User: How does a small protein grip a site that combines an exposed strand, a greasy patch and scattered acidic side chains? The target is a DUF4365 domain-containing protein from Deinococcus, and the binder is a 63-residue minibinder.

Target: MPAFDVLAADEEGRTLPIQVKASNSEQWRSSADLWLELSVSKGKQRSRGFKAITHPQLIYVFISLKSNSSSNDRFFILDKTVLQKILAESYITYMEERAWVRPRNPKSFDCRLSISQIEAFEDNWKLIANRLRQVPDPAE

Starting binder: MRRLIRFLRELSEEAGISFGIPAKTLEEAERKVEEILREMPDYEVVAVVRAGDNVYAFYRRKR

In silico complex, binder last:
């Protein structure tokens, strides 16, 4: 799955970085260790809560590429803080159902983002425009 | 790059903005500019700058 950096820019020269993630499987891979303070002891995982993340306002665009199950490319726009909340909470729910023991590899932190988790952010282009307007003028 | 074209059009049109595309070298940037403008002939490059380890070419829709 390719990842790309794109800069949004306006006429005043303000720029806003955007991380783009594309998938043809309606899922995007992640690791729960990126979002949660996790440890493993004797095959059981524990969470100490949300991990302090860098660039919490970084904008992500997830692209669901046209495929057998989808007739059009679809775009979902959210920031890293929202992404953390979605992935961290779904991982906690998944692990609570399993008493914090993963069935095959107890040390794995693998997780996936699905379209159903981010449907509310479809075509949320205004997030980009609004954040760009908040960037300080570059004449400093 | 072809997979990004629709995204770039949507970004530009829906957010009403320009966009910058990274490259690691000036030569790579030139190749990407040629490819993008071939697919988006209604766009033009308005700036080329270095930011960090990348060269960015910025595009906007022709007026």
């Amino acid at each position: 799955m390719p990842a790309f950096d794109v800069l949004a820019a306006d006429e005043e020269g303000r720029t806003l970085p955007i991380q783009v993630k594309a998938s043809n499987s309606e899922q995007w891979r992640s690791s729960a260790d990126l979002w949660l303070e996790l440890s493993v002891s004797k095959g059981k995982q524990r969470s100490r809560g949300f991990k302090a993340i860098t660039h919490p306002q970084l904008i992500y665009v997830f692209i669901s590429l046209k495929s057998n199950s989808s007739s059009n490319d679809r775009f979902f726009i959210l920031d890293k803080t929202v992404l953390q909340k979605i992935l961290a909470e779904s991982y906690i729910t998944y692990m609570e159902e399993r008493a914090w023991v993963r069935p095959r590899n107890p040390k794995s932190f693998d997780c996936r983002l699905s379209i159903s988790q981010i449907e509310a952010f479809e075509d949320n282009w205004k997030l980009i425009a609004n954040r760009l307007r908040q960037v300080p003028d570059p004449a400093e | 790059m072809r997979r990004l074209i629709r995204f770039l059009r949507e970004l530009s049109e829906e957010a009403g903005i320009s966009f910058g595309i990274p490259a690691k070298t000036l030569e790579e940037a030139e190749r990407k500019v040629e490819e993008i403008l071939r697919e988006m002939p209604d766009y033009e490059v308005v700036a080329v700058v270095r930011a960090g380890d990348n060269v960015y070419a910025f595009y906007r829709r022709k007026r």

Model: It has to satisfy backbone hydrogen bonds, shape and charge together. Here the binder's first strand pairs with target L7 and A9, while its first helix covers the patch around target W125. All structures and binding outcomes are computed predictions, with no laboratory measurement.

User: Each mutant alters the best binder so far, the working design, and the contact partners I name are the target's. Take F to L at position 7 with A to D at position 15, both in the first helix. F7 rests on V20, V61, I63, F75 and W125; A15 grazes W125 and A129. Stronger, weaker or no change?

Model: Weaker, by prediction. Binder L7 keeps only W125, and D15 finds no steady partner. Losing the ring or putting charge beside a greasy surface could each be responsible.

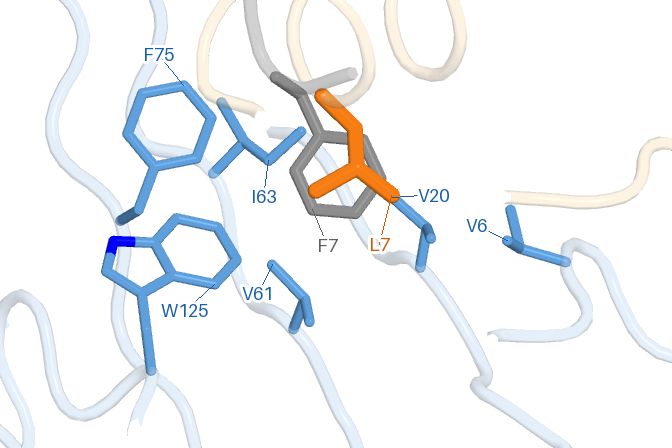
F to L at position 7 near target V20, V61, I63, F75 and W125, with the old side chain gray, the new one orange and target residues blue. In every panel, a dashed line is a polar contact in that particular model; the discussion ignores those that don't recur across predictions.

User: Is F to P at position 19 a gain or a loss? This first-strand residue only brushes V6 and L7.

Model: A large predicted loss, with no reliable bound arrangement. Proline lacks a backbone NH and probably distorts the pairing strand.

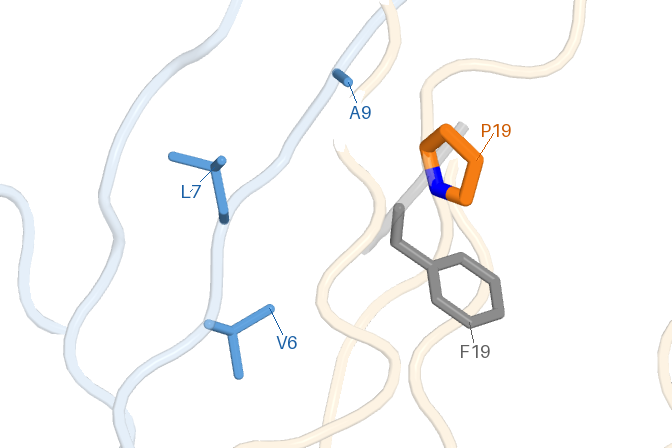
F to P at position 19, with target V6, L7 and A9.

User: I'm considering E to F at position 14, where the helix lies against W125. Better or worse?

Model: About the same in the model. The ring also lies against W125, apparently offering little over glutamate.

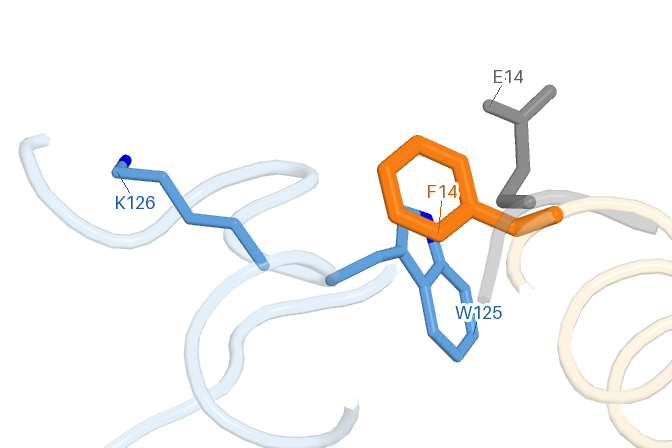
E to F at position 14, with target W125 and K126.

User: Which way does binding move with E to R at position 10? This helix glutamate touches F75 and W125.

Model: Upward, as computed. Arginine keeps both contacts and adds a salt bridge to target D123, so its long, positively charged side chain seems to suit the patch's acidic rim. This becomes the working design.

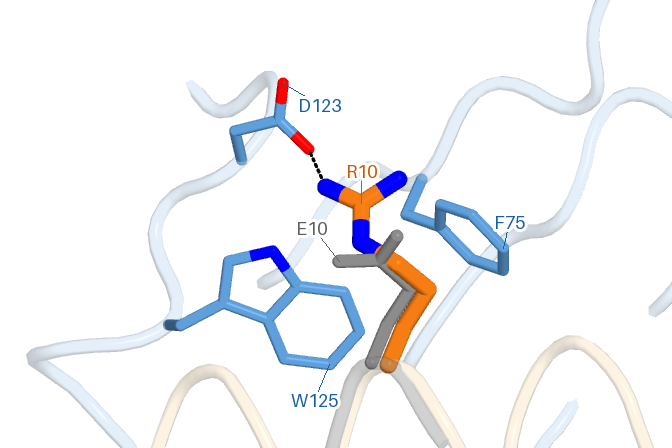
E to R at position 10, with target F75, D123 and W125.

User: How does A to L at position 15 alter recognition? The alanine now just grazes A129.

Model: Predicted recognition improves. Leucine reaches target W125 and I128, probably burying nonpolar surface that alanine leaves open. It is carried forward.

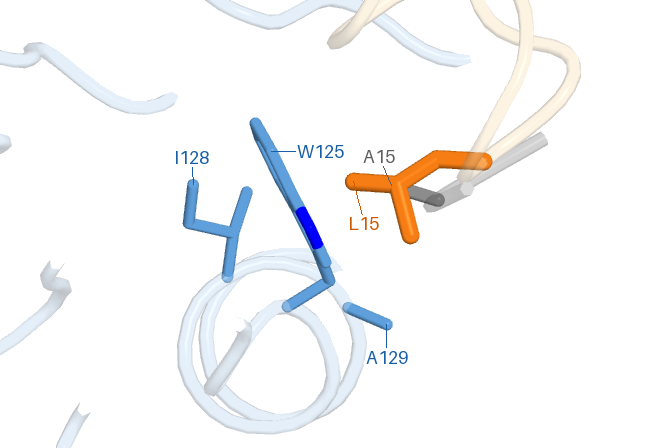
A to L at position 15, with target W125, I128 and A129.

User: Classify G to A at position 20 with A to S at position 51. G20 makes a backbone hydrogen bond with L7; A51, in the second strand, has no steady partner.

Model: A stronger binder, by prediction, and both substitutions stay. A20 keeps the bond and nestles against target L7, while S51 remains out of contact. Binder R3 also gains a salt bridge to target D5 and a hydrogen bond to V20's backbone. The added methyl may help, but neither substitution is tested alone.

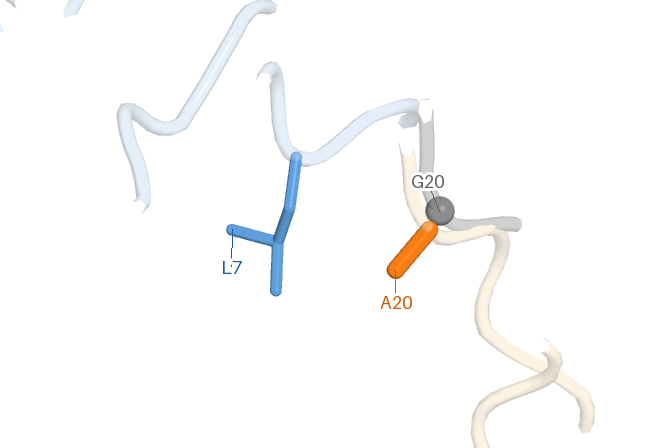
G to A at position 20, with target L7.

User: Gain or loss for R to D at position 6 with L to I at position 15? Helix residue R6 touches L65 and forms a salt bridge with D73; L15 now contacts I128 and A129.

Model: A large computed loss. Binder D6 puts negative charge beside target D73, while I15 still covers the hydrophobic surface. Repulsion is the likelier cause, though isoleucine may contribute.

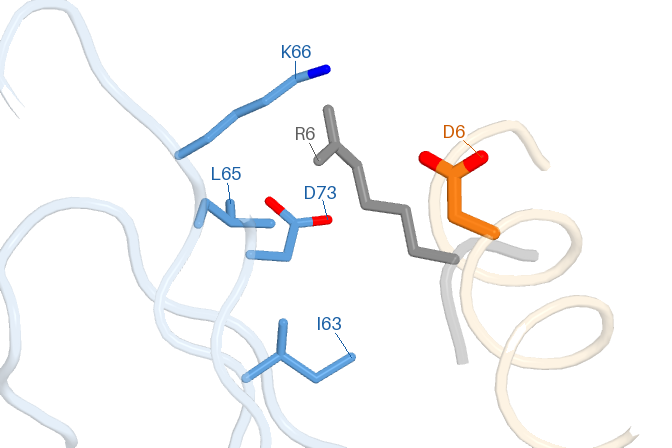
R to D at position 6, with target I63, L65, K66 and D73.

User: Would S to I at position 18 with A to V at position 20 bind better or worse? These strand residues hydrogen-bond to and lean on A9 and L7, respectively.

Model: Worse, the model suggests. Both backbone bonds survive and I18 adds target E11, although binder Y56 loses target L7. The branched side chains may crowd the pairing, but the contacts give no clear explanation.

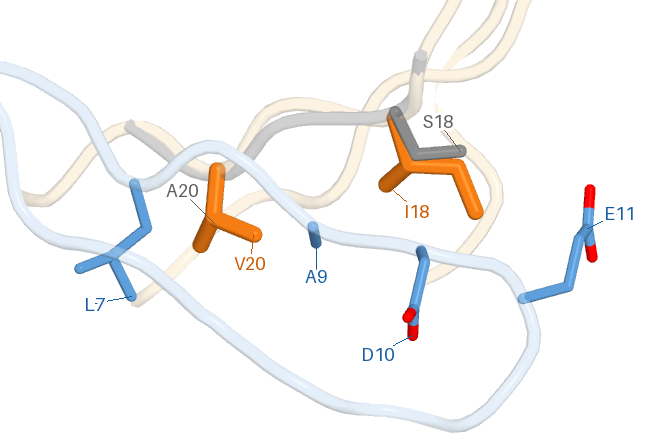
S to I at position 18 and A to V at position 20, with target L7, A9, D10 and E11.

User: Where does binding go with K to W at position 24, a loop residue touching M1?

Model: It is predicted to stay flat. Tryptophan also touches M1, and a presumably mobile chain end may offer little grip.

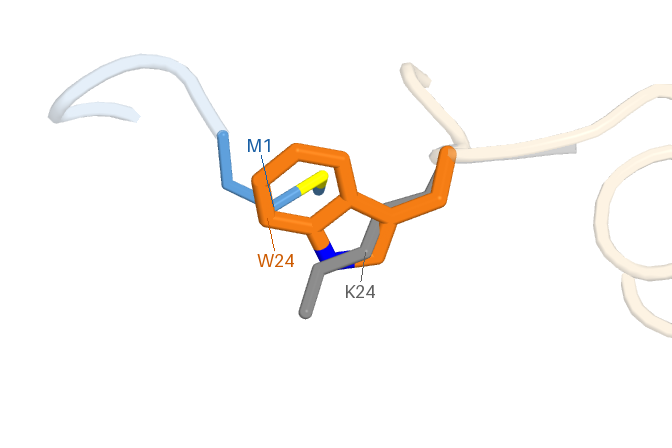
K to W at position 24, with target M1.

User: What happens to recognition with R to N at position 10 and I to D at position 17? R10 touches F75 and W125 and bridges to D123; loop residue I17 skims A8, A9, I128 and L132.

Model: It worsens sharply in the prediction, leaving no trustworthy placement. Asparagine cannot form the salt bridge, and aspartate brings charge into nonpolar surroundings; either could be costly.

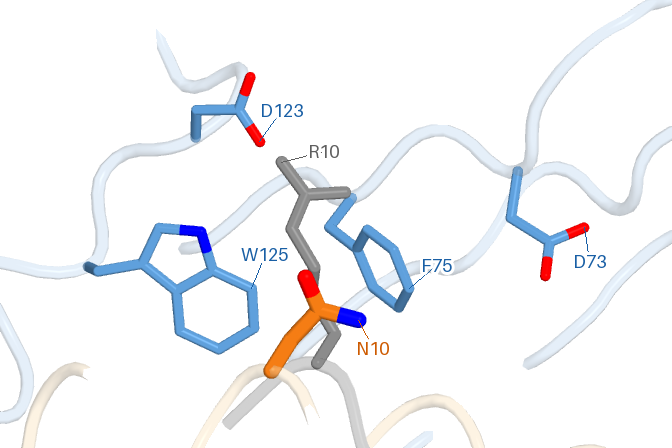
R to N at position 10, with target D73, F75, D123 and W125.

User: Stronger, weaker or unchanged for S to A at position 18? Serine contacts A9 and bonds to its backbone.

Model: No predicted change. Alanine preserves both interactions, so the hydroxyl seems dispensable.

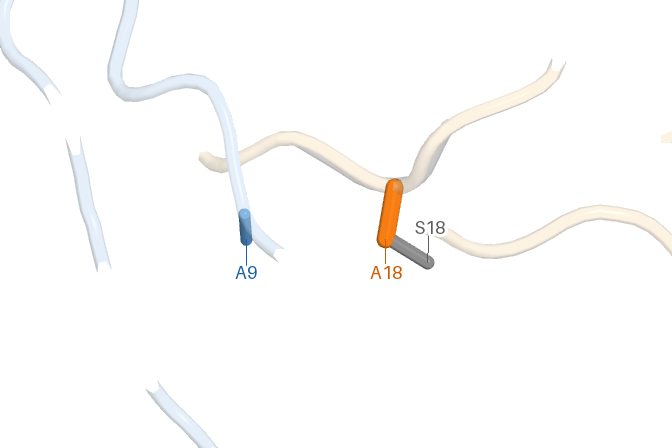
S to A at position 18, with target A9.

User: Is R to Y at position 3 a gain or a loss? This helix arginine bridges to D5, bonds to V20's backbone and touches V20 and A22.

Model: Seemingly a wash in the model. Tyrosine keeps only A22, but binder L4 and F7 pick up target V20 and F75, perhaps compensating.

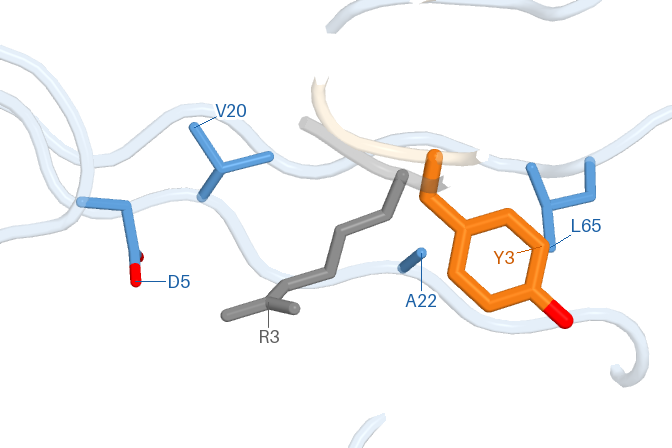
R to Y at position 3, with target D5, V20, A22 and L65.

User: Is A to G at position 20 with I to V at position 21 better or worse? A20 pairs with and touches L7; its strand neighbour I21 rests on V6.

Model: Neither, as computed. The backbone bond persists, though both side-chain contacts and binder R3's polar links disappear. That cautions against crediting the earlier gain to A20's methyl alone.

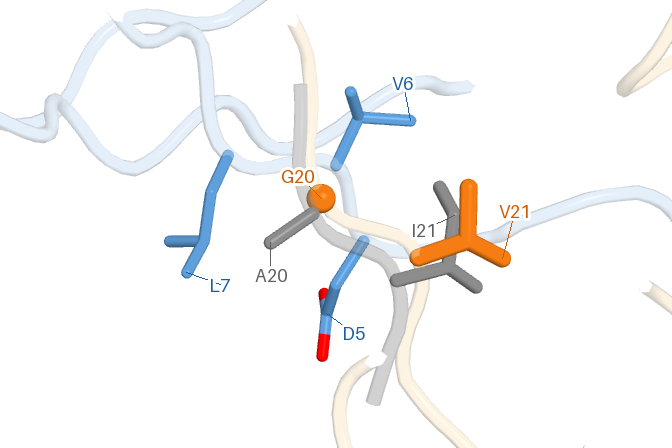
A to G at position 20 and I to V at position 21, with target D5, V6 and L7.

User: Which direction for K to M at position 24, where lysine touches M1?

Model: Modelled binding stays level. Methionine keeps that contact, again suggesting a permissive position.

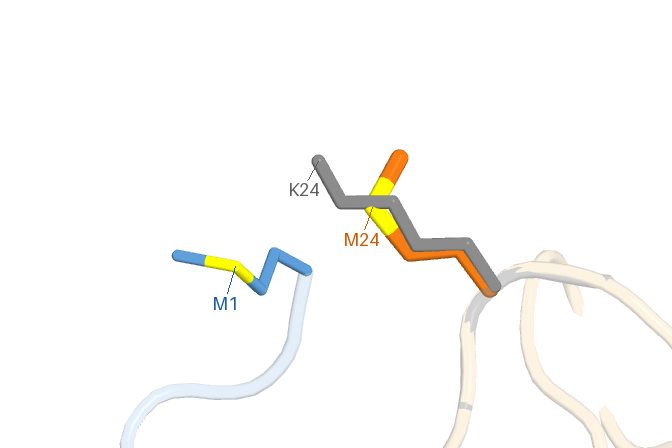
K to M at position 24, with target M1.

User: How does R to H at position 3 affect recognition, given arginine's contacts with D5, V20 and A22?

Model: Predicted recognition is essentially unchanged. Histidine touches target A22 and L65, and neighbouring binder residues repack much as with tyrosine. The bridge to D5 appears optional.

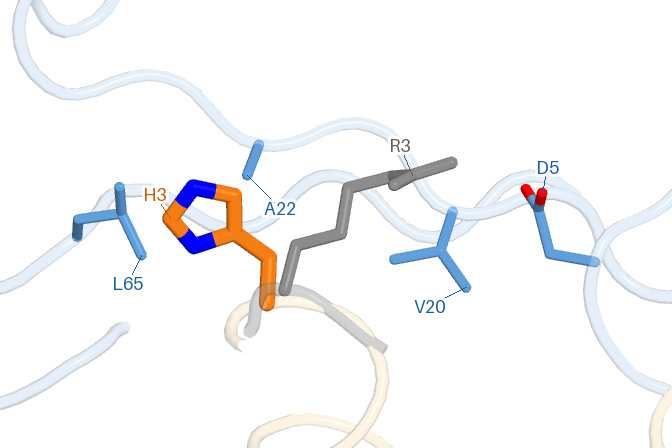
R to H at position 3, with target D5, V20, A22 and L65.

User: How would you sort F to E at position 58, in the third strand? It initially touches L7, A9 and T15, but has no steady partner in the working design.

Model: No computed change. Glutamate makes no lasting contact either, which probably explains the tolerance.

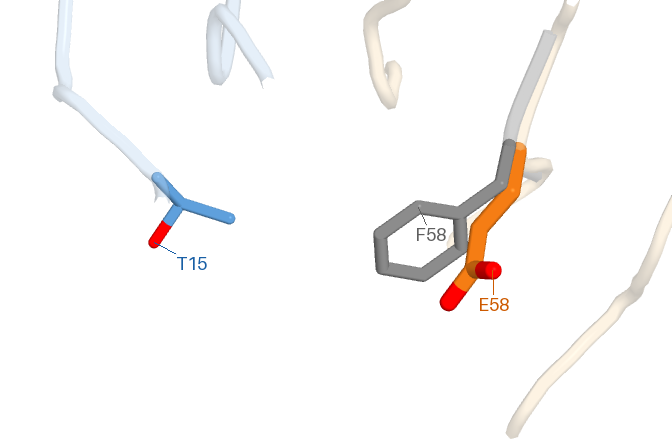
F to E at position 58, with target T15.

User: Gain or loss for R to H at position 10, where arginine touches F75 and W125 and bridges to D123?

Model: A large predicted loss. Histidine, shorter and mostly neutral, keeps both aromatic contacts but loses the bridge, and binder R3's polar links also vanish. The starting glutamate lacks that bridge too, so it may be only part of the explanation.

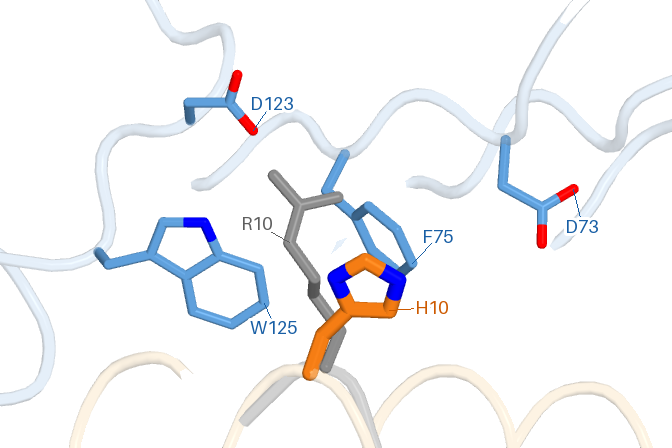
R to H at position 10, with target D73, F75, D123 and W125.

User: Which design comes out best overall?

Model: The one carrying E to R at position 10, A to L at position 15, G to A at position 20 and A to S at position 51. It has a confidently modelled interface and is predicted to bind far better than the start.

Final binder: MRRLIRFLRRLSEELGISFAIPAKTLEEAERKVEEILREMPDYEVVAVVRSGDNVYAFYRRKR

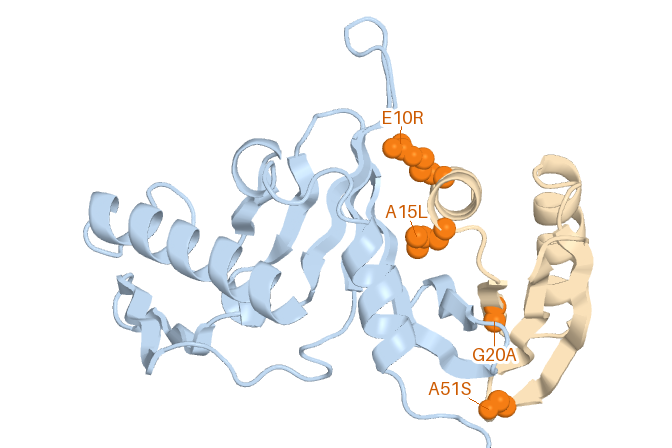
The final complex, with the target pale blue, the binder pale orange and side chains that differ from the start as orange spheres.

User: What does this target want from a binder?

Model: The predictions favor a helix with nonpolar bulk over the hydrophobic patch and positive charge at its rim. Binder R10, reaching target D123, and L15, against target I128 and A129, have the clearest support. F7 in the patch and R6 beside target D73 also look valuable, though both are only changed alongside other substitutions.

They also favor an intact strand pairing with target L7 and A9, with small side chains at binder positions 18 and 20. Positions 3, 14, 24 and 58 tolerate the replacements tried. Avoid proline at 19 and histidine at 10. On the less certain evidence of paired substitutions, also avoid aspartate at 6, 15 or 17, asparagine at 10, a smaller residue at 7, and branched side chains at 18 and 20 together.